# Refining a minibinder against a SnoaL-like domain

A phenylalanine stands on a β-sheet of a SnoaL-like domain-containing protein from Actinomycetes, among small hydrophobic residues and near an arginine. This surface is the target of a 65-residue minibinder. Every structure and outcome here is computed, and none rests on a binding measurement.

Target sequence: MPETEQDKLAVVEKLIEAFNKPDFAALEDILAEDIVFSHKNKGMEGSGREQLISNIKMMNDAFPGRTITATKRGAVVGDVVFREAEWGGTAAVDVPGFAKAGEKAHLDTMTIFVIRGGRIHEWSDFG

Starting binder: MEKTYPLVFLLENGEELDPKNPDHMKELDEFVELMKKYAPEFKNIEIDDSVSYEDGKPKVTVKEV

Backbone model:
Amino acid sequence: MPETEQDKLAVVEKLIEAFNKPDFAALEDILAEDIVFSHKNKGMEGSGREQLISNIKMMNDAFPGRTITATKRGAVVGDVVFREAEWGGTAAVDVPGFAKAGEKAHLDTMTIFVIRGGRIHEWSDFG
Amino acid sequence: MEKTYPLVFLLENGEELDPKNPDHMKELDEFVELMKKYAPEFKNIEIDDSVSYEDGKPKVTVKEV
Repeated sequence: MPETEQDKLAVVEKLIEAFNKPDFAALEDILAEDIVFSHKNKGMEGSGREQLISNIKMMNDAFPGRTITATKRGAVVGDVVFREAEWGGTAAVDVPGFAKAGEKAHLDTMTIFVIRGGRIHEWSDFG
Repeated sequence: MEKTYPLVFLLENGEELDPKNPDHMKELDEFVELMKKYAPEFKNIEIDDSVSYEDGKPKVTVKEV
């Protein structure tokens, strides 16, 4: 049986939970090995689960305790999940062009995920 | 032939879509426009003519135009 829309939403919610905790072992189980990822507003892109987890670890170091909020609005069509939410954190160090050490930072986000076989295959942020 | 796809829409705070609520339908229309903005592969989709019900729950479909 193909994955339902609710199955795909559940994968995304597991990802958000793992991201927020953070739980890097859970992220390895959720992210596809060949995941494609991007921050479209920053013109950044990459691929590979190892690289993405490394990027998340760097973000966690720069913003200890950062979180993505519960879904504001969202949609599922086919394999694609759209998720409107917010990201927040307090910088532990200067992050050029974004935040100074000690400063609270916030993004209103639109995130697009592609889900296949219970894993995230694409993760595109527009924050 | 016209291709249609189910769409699951999530309102804020887990509120269930009520097709008789014009504010819900306005939010759905607006969100579909955001989907087209952020994902150009969806630029040619539209909400199908009517919202249907399956097992008493509203079911939204989109179509390629």

The binder's first strand runs alongside a target strand: V8, L10 and E12 form backbone hydrogen bonds with target V76, G74 and K72, respectively. Binder F31, M35, Y38, A39 and F42, in the first helix and following loop, cover the patch around that phenylalanine, target F82. Each variant carries several binder replacements and is compared with the best design so far, initially this one.

## V8P, D29L and M35I

Predicted affinity decreases sharply. The complex cannot be modelled reliably, so there are no new contacts to inspect. Proline lacks a backbone NH and fits poorly in paired strands, making V8P a plausible cause, since V8 pairs with target V76.

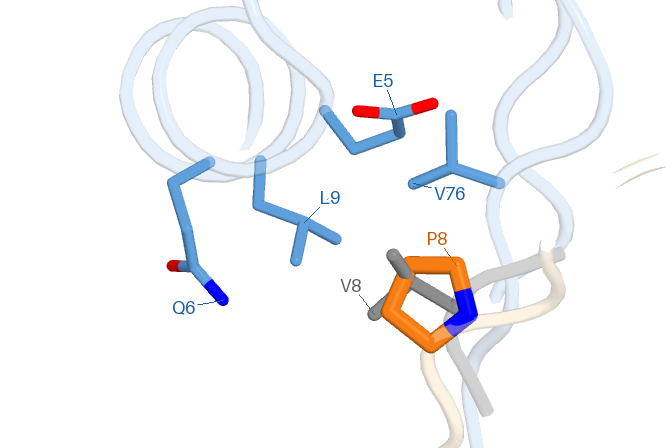
V8P near target E5, Q6, L9 and V76, with the old side chain gray, the new one orange and target residues blue. Throughout, dashed lines are the polar contacts of just the one model drawn; a bond that most other predictions lack is treated as absent in the text.

## L7V, F31M and M35V

This variant comes out far behind in the prediction. Methionine 31 keeps target R73 and G74 but loses the ring's contacts with A75, F82 and M110. Both new valines touch target V77, and V35 also reaches F82. Shrinking these side chains together may leave the hydrophobic patch underfilled.

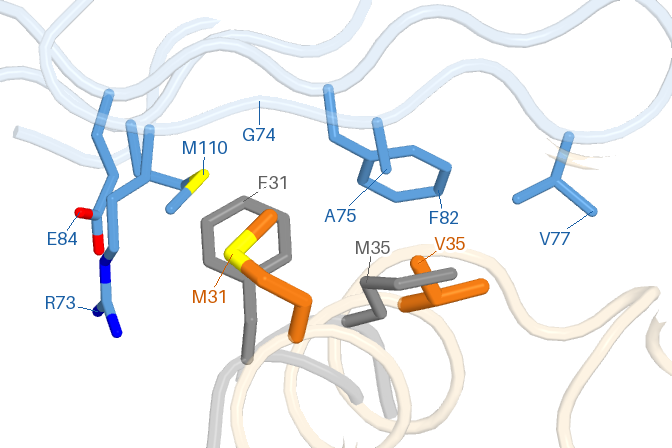
F31M and M35V with target R73, G74, A75, V77, F82 and M110.

## L10F, E12P and E27I

The calculation disfavors this set. F10 keeps leucine's contacts, and I27 settles against target R73. P12 lies against target K72 and R73 but loses the backbone hydrogen bond to K72, which nonpolar contact may not repay.

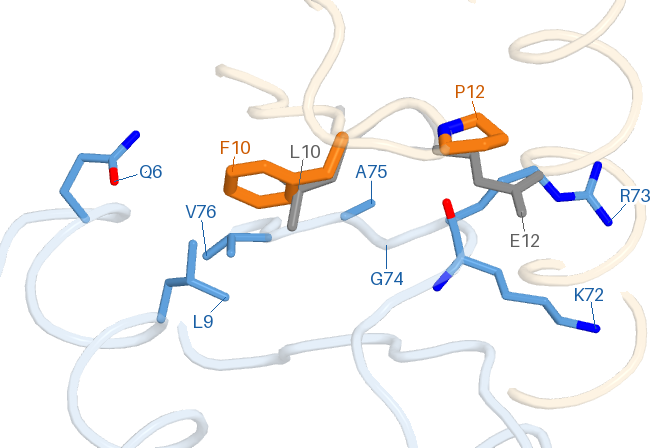
L10F and E12P with target L9, K72, R73 and G74.

## L10V, L11V and M35F

The result is a predicted loss. V10 stays paired with target G74 but no longer rests against L9, and binder L7 leaves target V77. Position 11 still only grazes the target, while F35 meets target F82 as methionine did. Thinner packing along the strand may be responsible.

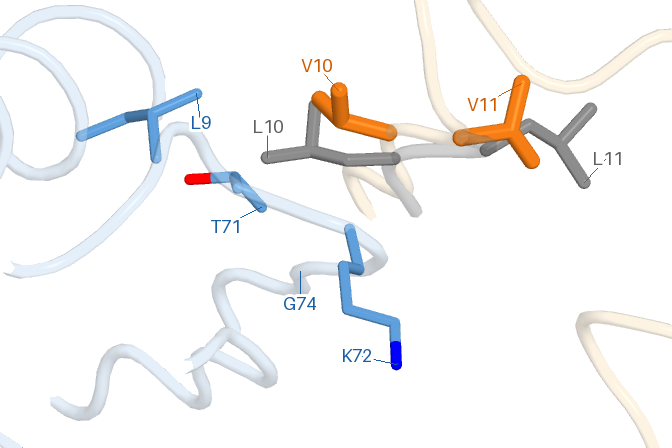
L10V and L11V with target L9, T71, K72 and G74.

## P6Y, V8Q and E27S

Predicted affinity is essentially unchanged, and the starting design remains the reference. Q8 trades contact with target E5 for a hydrogen bond to Q6, S27 bonds to target R73, and Y6 stays peripheral. Exposed hydrogen bonds compete with water, which may limit their value.

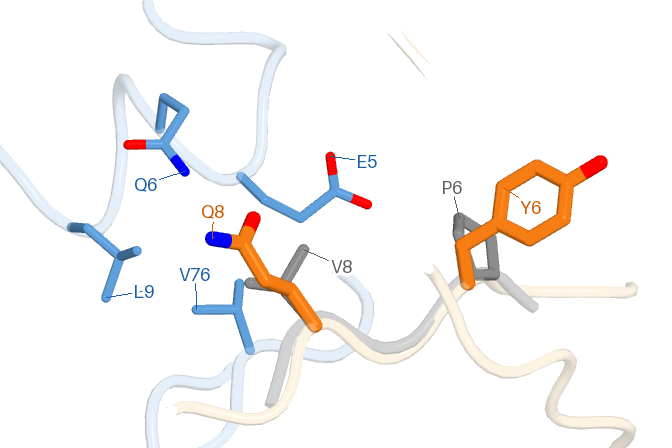
V8Q and P6Y with target E5, Q6, L9 and V76.

## E27S, F31M and M35I

This combination comes out ahead in the prediction, and all three replacements are carried forward. S27 hydrogen-bonds to target R73, which glutamate only brushed. M31 gives up target M110 but retains R73, G74, A75 and F82. I35 moves from target F82 to V77, while binder L34 takes up contact with F82.

F31M also appeared in a strongly disfavored variant, so its effect probably depends on how the neighboring side chains fill the patch.

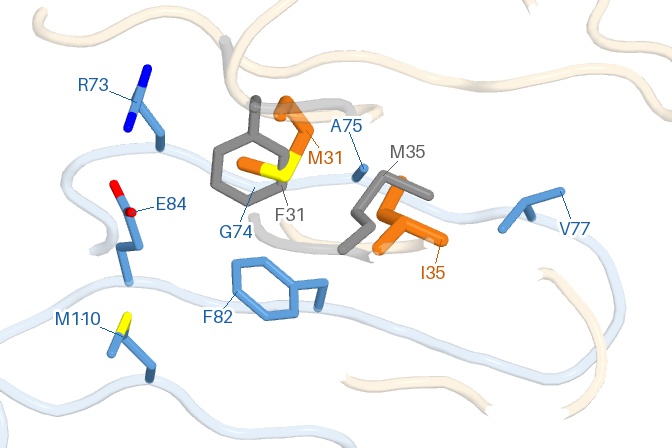
F31M and M35I with target R73, G74, A75, V77, F82 and M110.

## Y5M, V8Y and M31V

The calculation finds little difference, and nothing is adopted. M5 keeps target V77. Y8 extends to target Q6 and L9 and hydrogen-bonds to Q6, whereas the shorter V31 loses target G74 and A75. A gain at one site may offset a loss at the other.

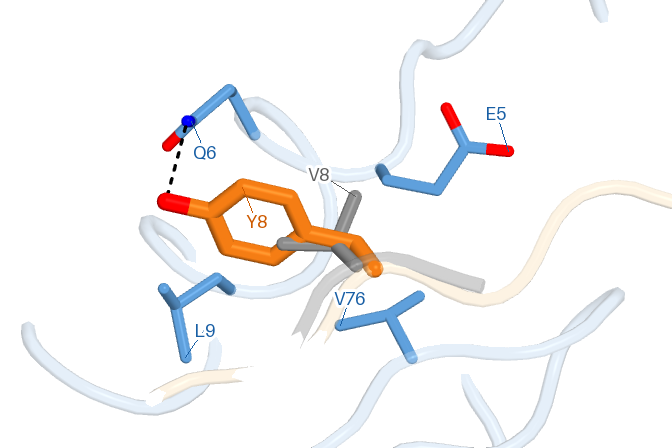
V8Y with target E5, Q6, L9 and V76.

## E12A, S27G and V62K

A large predicted loss follows. A12 keeps its backbone bond to target K72 but loses the side-chain contact, G27 drops the hydrogen bond to target R73, and K62 makes no lasting contact. Binder M31 and L34 also leave target F82. Glycine may additionally destabilize the binder's helix.

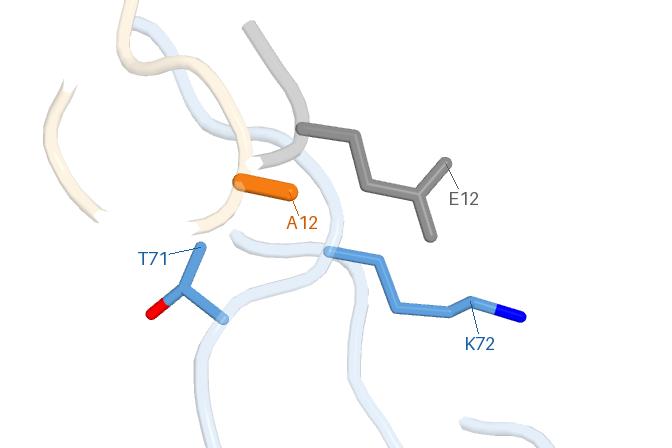
E12A with target T71 and K72.

## L10F, E30M and F42Y

These replacements are expected to reduce affinity. F10 spreads onto target T71, R73 and A75, and Y42 hydrogen-bonds to the backbone of target V77 while exchanging V80 for F82. However, M30 cannot form glutamate's salt bridge with target R73, a loss that may outweigh the added contacts.

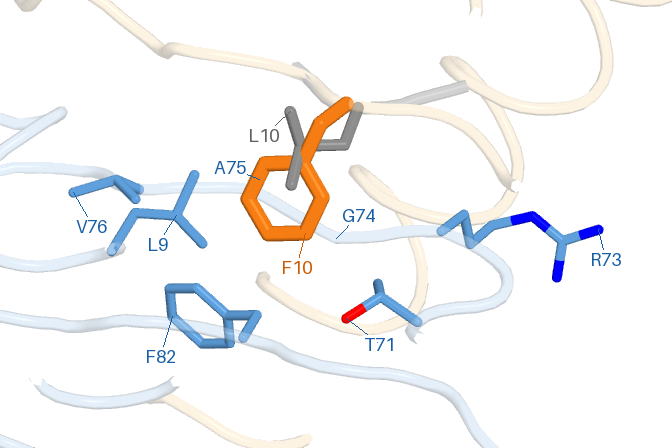
L10F with target L9, T71, R73, G74 and A75.

## L7F, L10F and E30R

Here predicted affinity falls steeply. Both new rings reach target A75, and F7 also meets V77. R30 forms a salt bridge with target E84, but puts a positive charge beside target R73, where glutamate offered a negative one. Repulsion is a likely contributor.

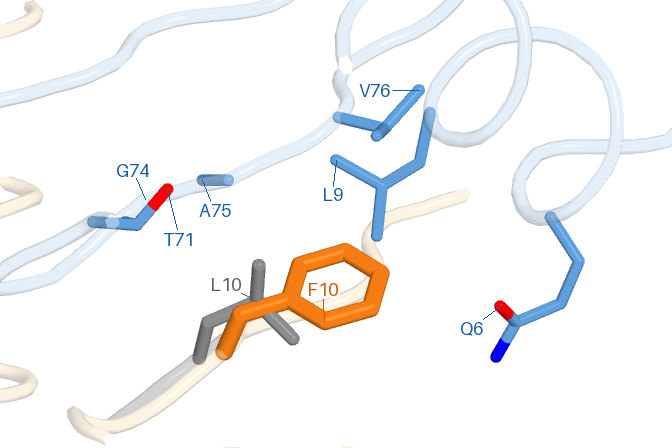
L10F with target L9, G74 and A75.

## Y5R, L10A and L34A

The variant falls behind in the prediction. R5 still lies against target V77, but A10 cannot reach target L9 and A34 no longer covers target F82. Binder M31 leaves F82 too, so reduced hydrophobic burial is a reasonable explanation.

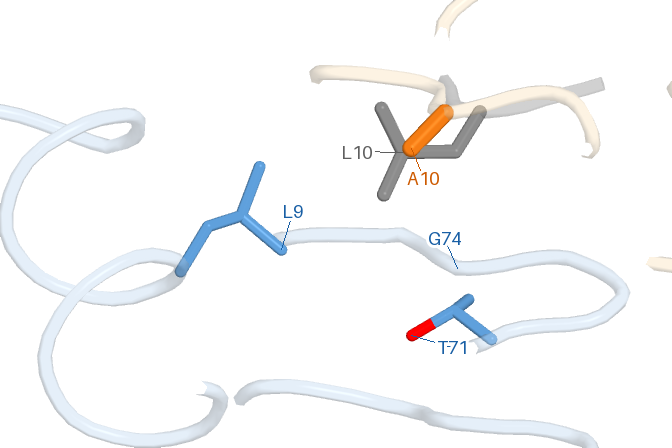
L10A with target L9, T71 and G74.

## P6A, L7I and F9Y

The calculation strongly disfavors this trio. All three positions make only glancing contact with the target strand before and after, yet the binder shifts on the target, and I35 replaces L34 against target F82. The local contacts do not explain so large an effect.

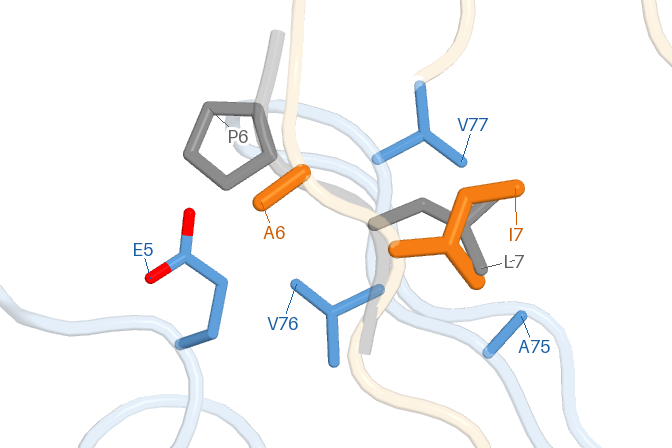
L7I and P6A with target E5, A75, V76 and V77.

## F9Y, E12Q and Y38K

Affinity is expected to drop substantially. Y9 gains contact with target R73, G74 and A75, and Q12 preserves the interactions with target K72. K38 keeps target F126 but loses the tyrosine's contacts with F82 and M110. A flexible, charged side chain probably covers this hydrophobic surface poorly.

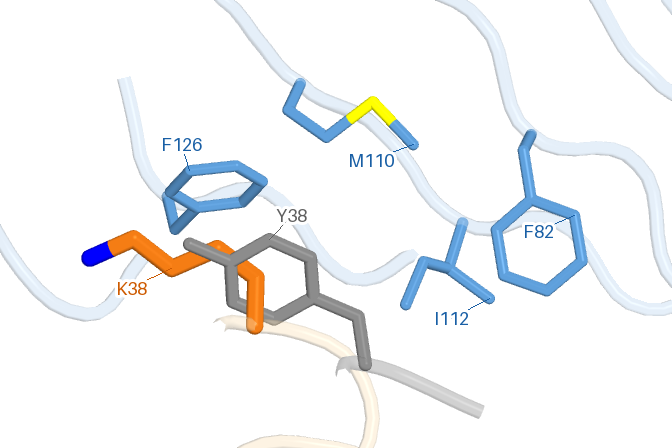
Y38K with target F82, M110, I112 and F126.

## L11F, E30I and L34F

The prediction puts this variant far behind. F34 reaches beyond target F82 to M110, I112 and F126, while F11, like leucine, only skims target K72. I30 removes the salt bridge to target R73, again suggesting that extra hydrophobic contact does not compensate for this charge pair.

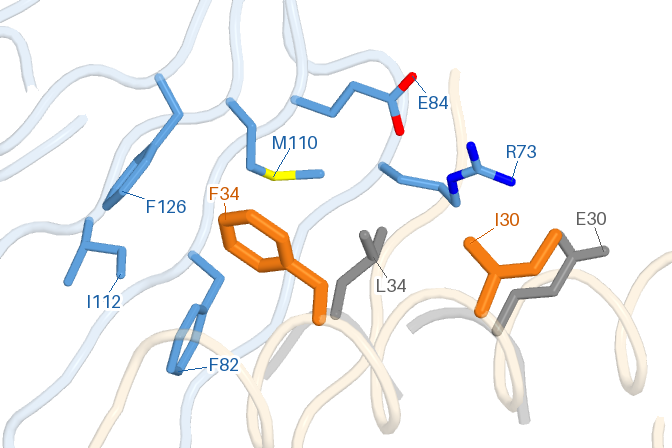
L34F and E30I with target R73, F82, M110, I112 and F126.

## L10K, Y38H and F42Y

This set gives a large predicted loss. K10 retains strand pairing but loses target L9, and H38 loses target F82. Y42 leaves target V77 and V80 for I112, V114, E122 and S124, hydrogen-bonding to E122. That relocation suggests the helix and loop no longer sit as before.

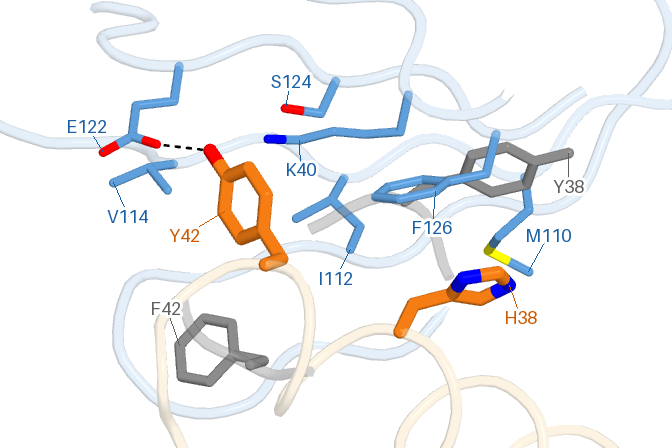
F42Y and Y38H, with the old binder laid onto the new pose, near target M110, I112, E122 and F126.

## S27A, M31F and F42E

Predicted affinity decreases markedly. F31 recovers target M110, and A27 bonds to target R73 through its backbone. E42 abandons target V77 and V80, forming a salt bridge with target K40 and a hydrogen bond to S124 but approaching the negative E122. Losing the ring that covers those valines is probably costly.

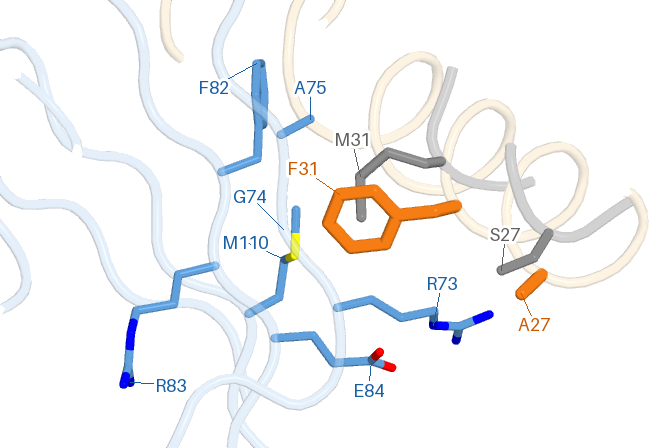
M31F and S27A with target R73, G74, A75, F82 and M110.

## V8L, L10V and G14N

The calculation favors this variant, which becomes the best design so far. The longer L8 adds target Q6 and L9 to valine's contacts with E5 and V76. V10 keeps target L9 and G74 and adds T71, while N14 makes no stable contact. On target F82, binder I35 takes over from M31 and L34.

Closer packing along the strand may explain the gain. L10V was also part of an earlier predicted loss, so it earns no separate credit.

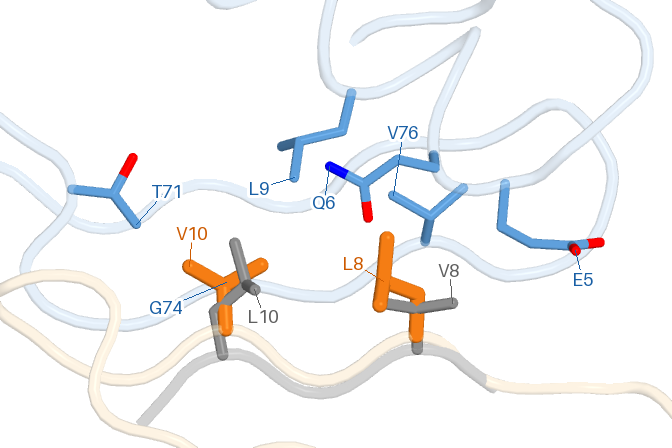
V8L and L10V with target E5, Q6, L9, T71, G74 and V76.

## L11G, K20D and K57I

These changes are expected to enhance affinity and are carried forward. I57 rests against target Q6, where lysine had no steady contact, and D20 remains outside the interface. G11 itself hardly touches the target, but binder N13 now forms a backbone hydrogen bond with target T71, and binder N14 bonds to target E13 and T71.

Some packing is lost at binder positions 8, 10 and 12. Glycine's flexibility may let the loop extend the pairing, though its effect is not isolated.

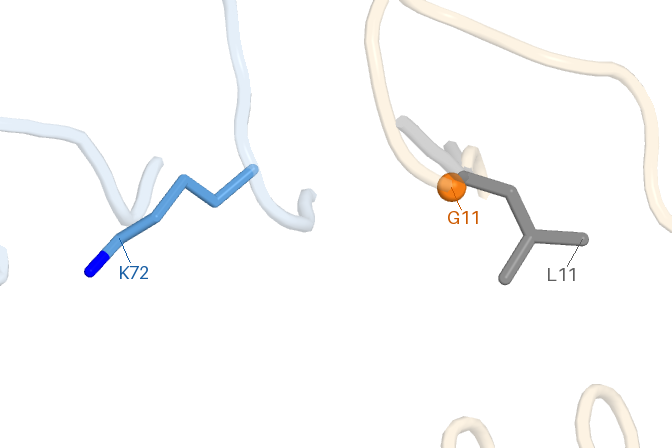
L11G beside target K72.

## Y5F, L7F and F42W

This variant is strongly disfavored by the calculation. F5 keeps target V77, but F7 loses leucine's contacts with A75 and V77, and W42 loses target V80. The binder shifts, breaking the hydrogen bonds from its N13 to target T71 and its N14 to target E13. The larger rings may crowd the space around target V77.

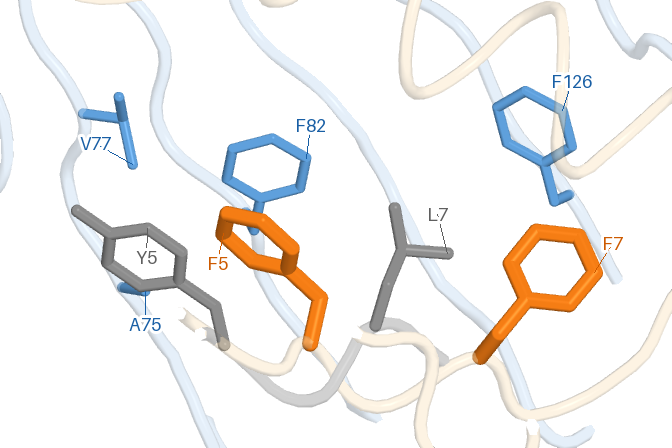
L7F and Y5F, with the old binder laid onto the new pose, near target A75, V77 and F82.

## The resulting design

The best design overall carries V8L, L10V, L11G, G14N, K20D, E27S, F31M, M35I and K57I. Its predicted affinity is far higher than at the start, and its interface is modelled with confidence.

Final binder: MEKTYPLLFVGENNEELDPDNPDHMKSLDEMVELIKKYAPEFKNIEIDDSVSYEDGIPKVTVKEV

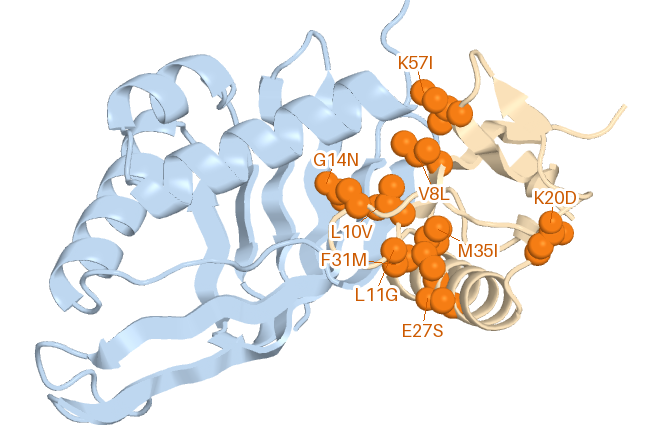
The final complex, with the target pale blue, the binder pale orange and side chains that differ from the start as orange spheres.

## What this target wants

The predictions favor continuous backbone pairing, from binder positions 8, 10, 12 and 13 to target V76, G74, K72 and T71. Medium-sized aliphatic side chains suit binder positions 7, 8 and 10, followed by a flexible loop with glycine at 11 and asparagine at 14. Target R73 is best met by binder E30, with S27 as a hydrogen-bond partner.

On the hydrophobic patch, the favored arrangement places M31 over target G74 and A75, I35 on F82, Y38 on M110 and F126, and F42 on V77 and V80. At the edge, binder I57 and K59 meet target Q6, and K59 forms a salt bridge with target E5.

Because replacements came in groups, the warnings are inferences. The predictions argue against proline at the paired positions, loss of the negative charge at 30, replacement of the rings at 38 and 42, and phenylalanine at 7 or 10. Added contacts seem to help only when the strand pairing, the charge pair and the hydrophobic cover are preserved.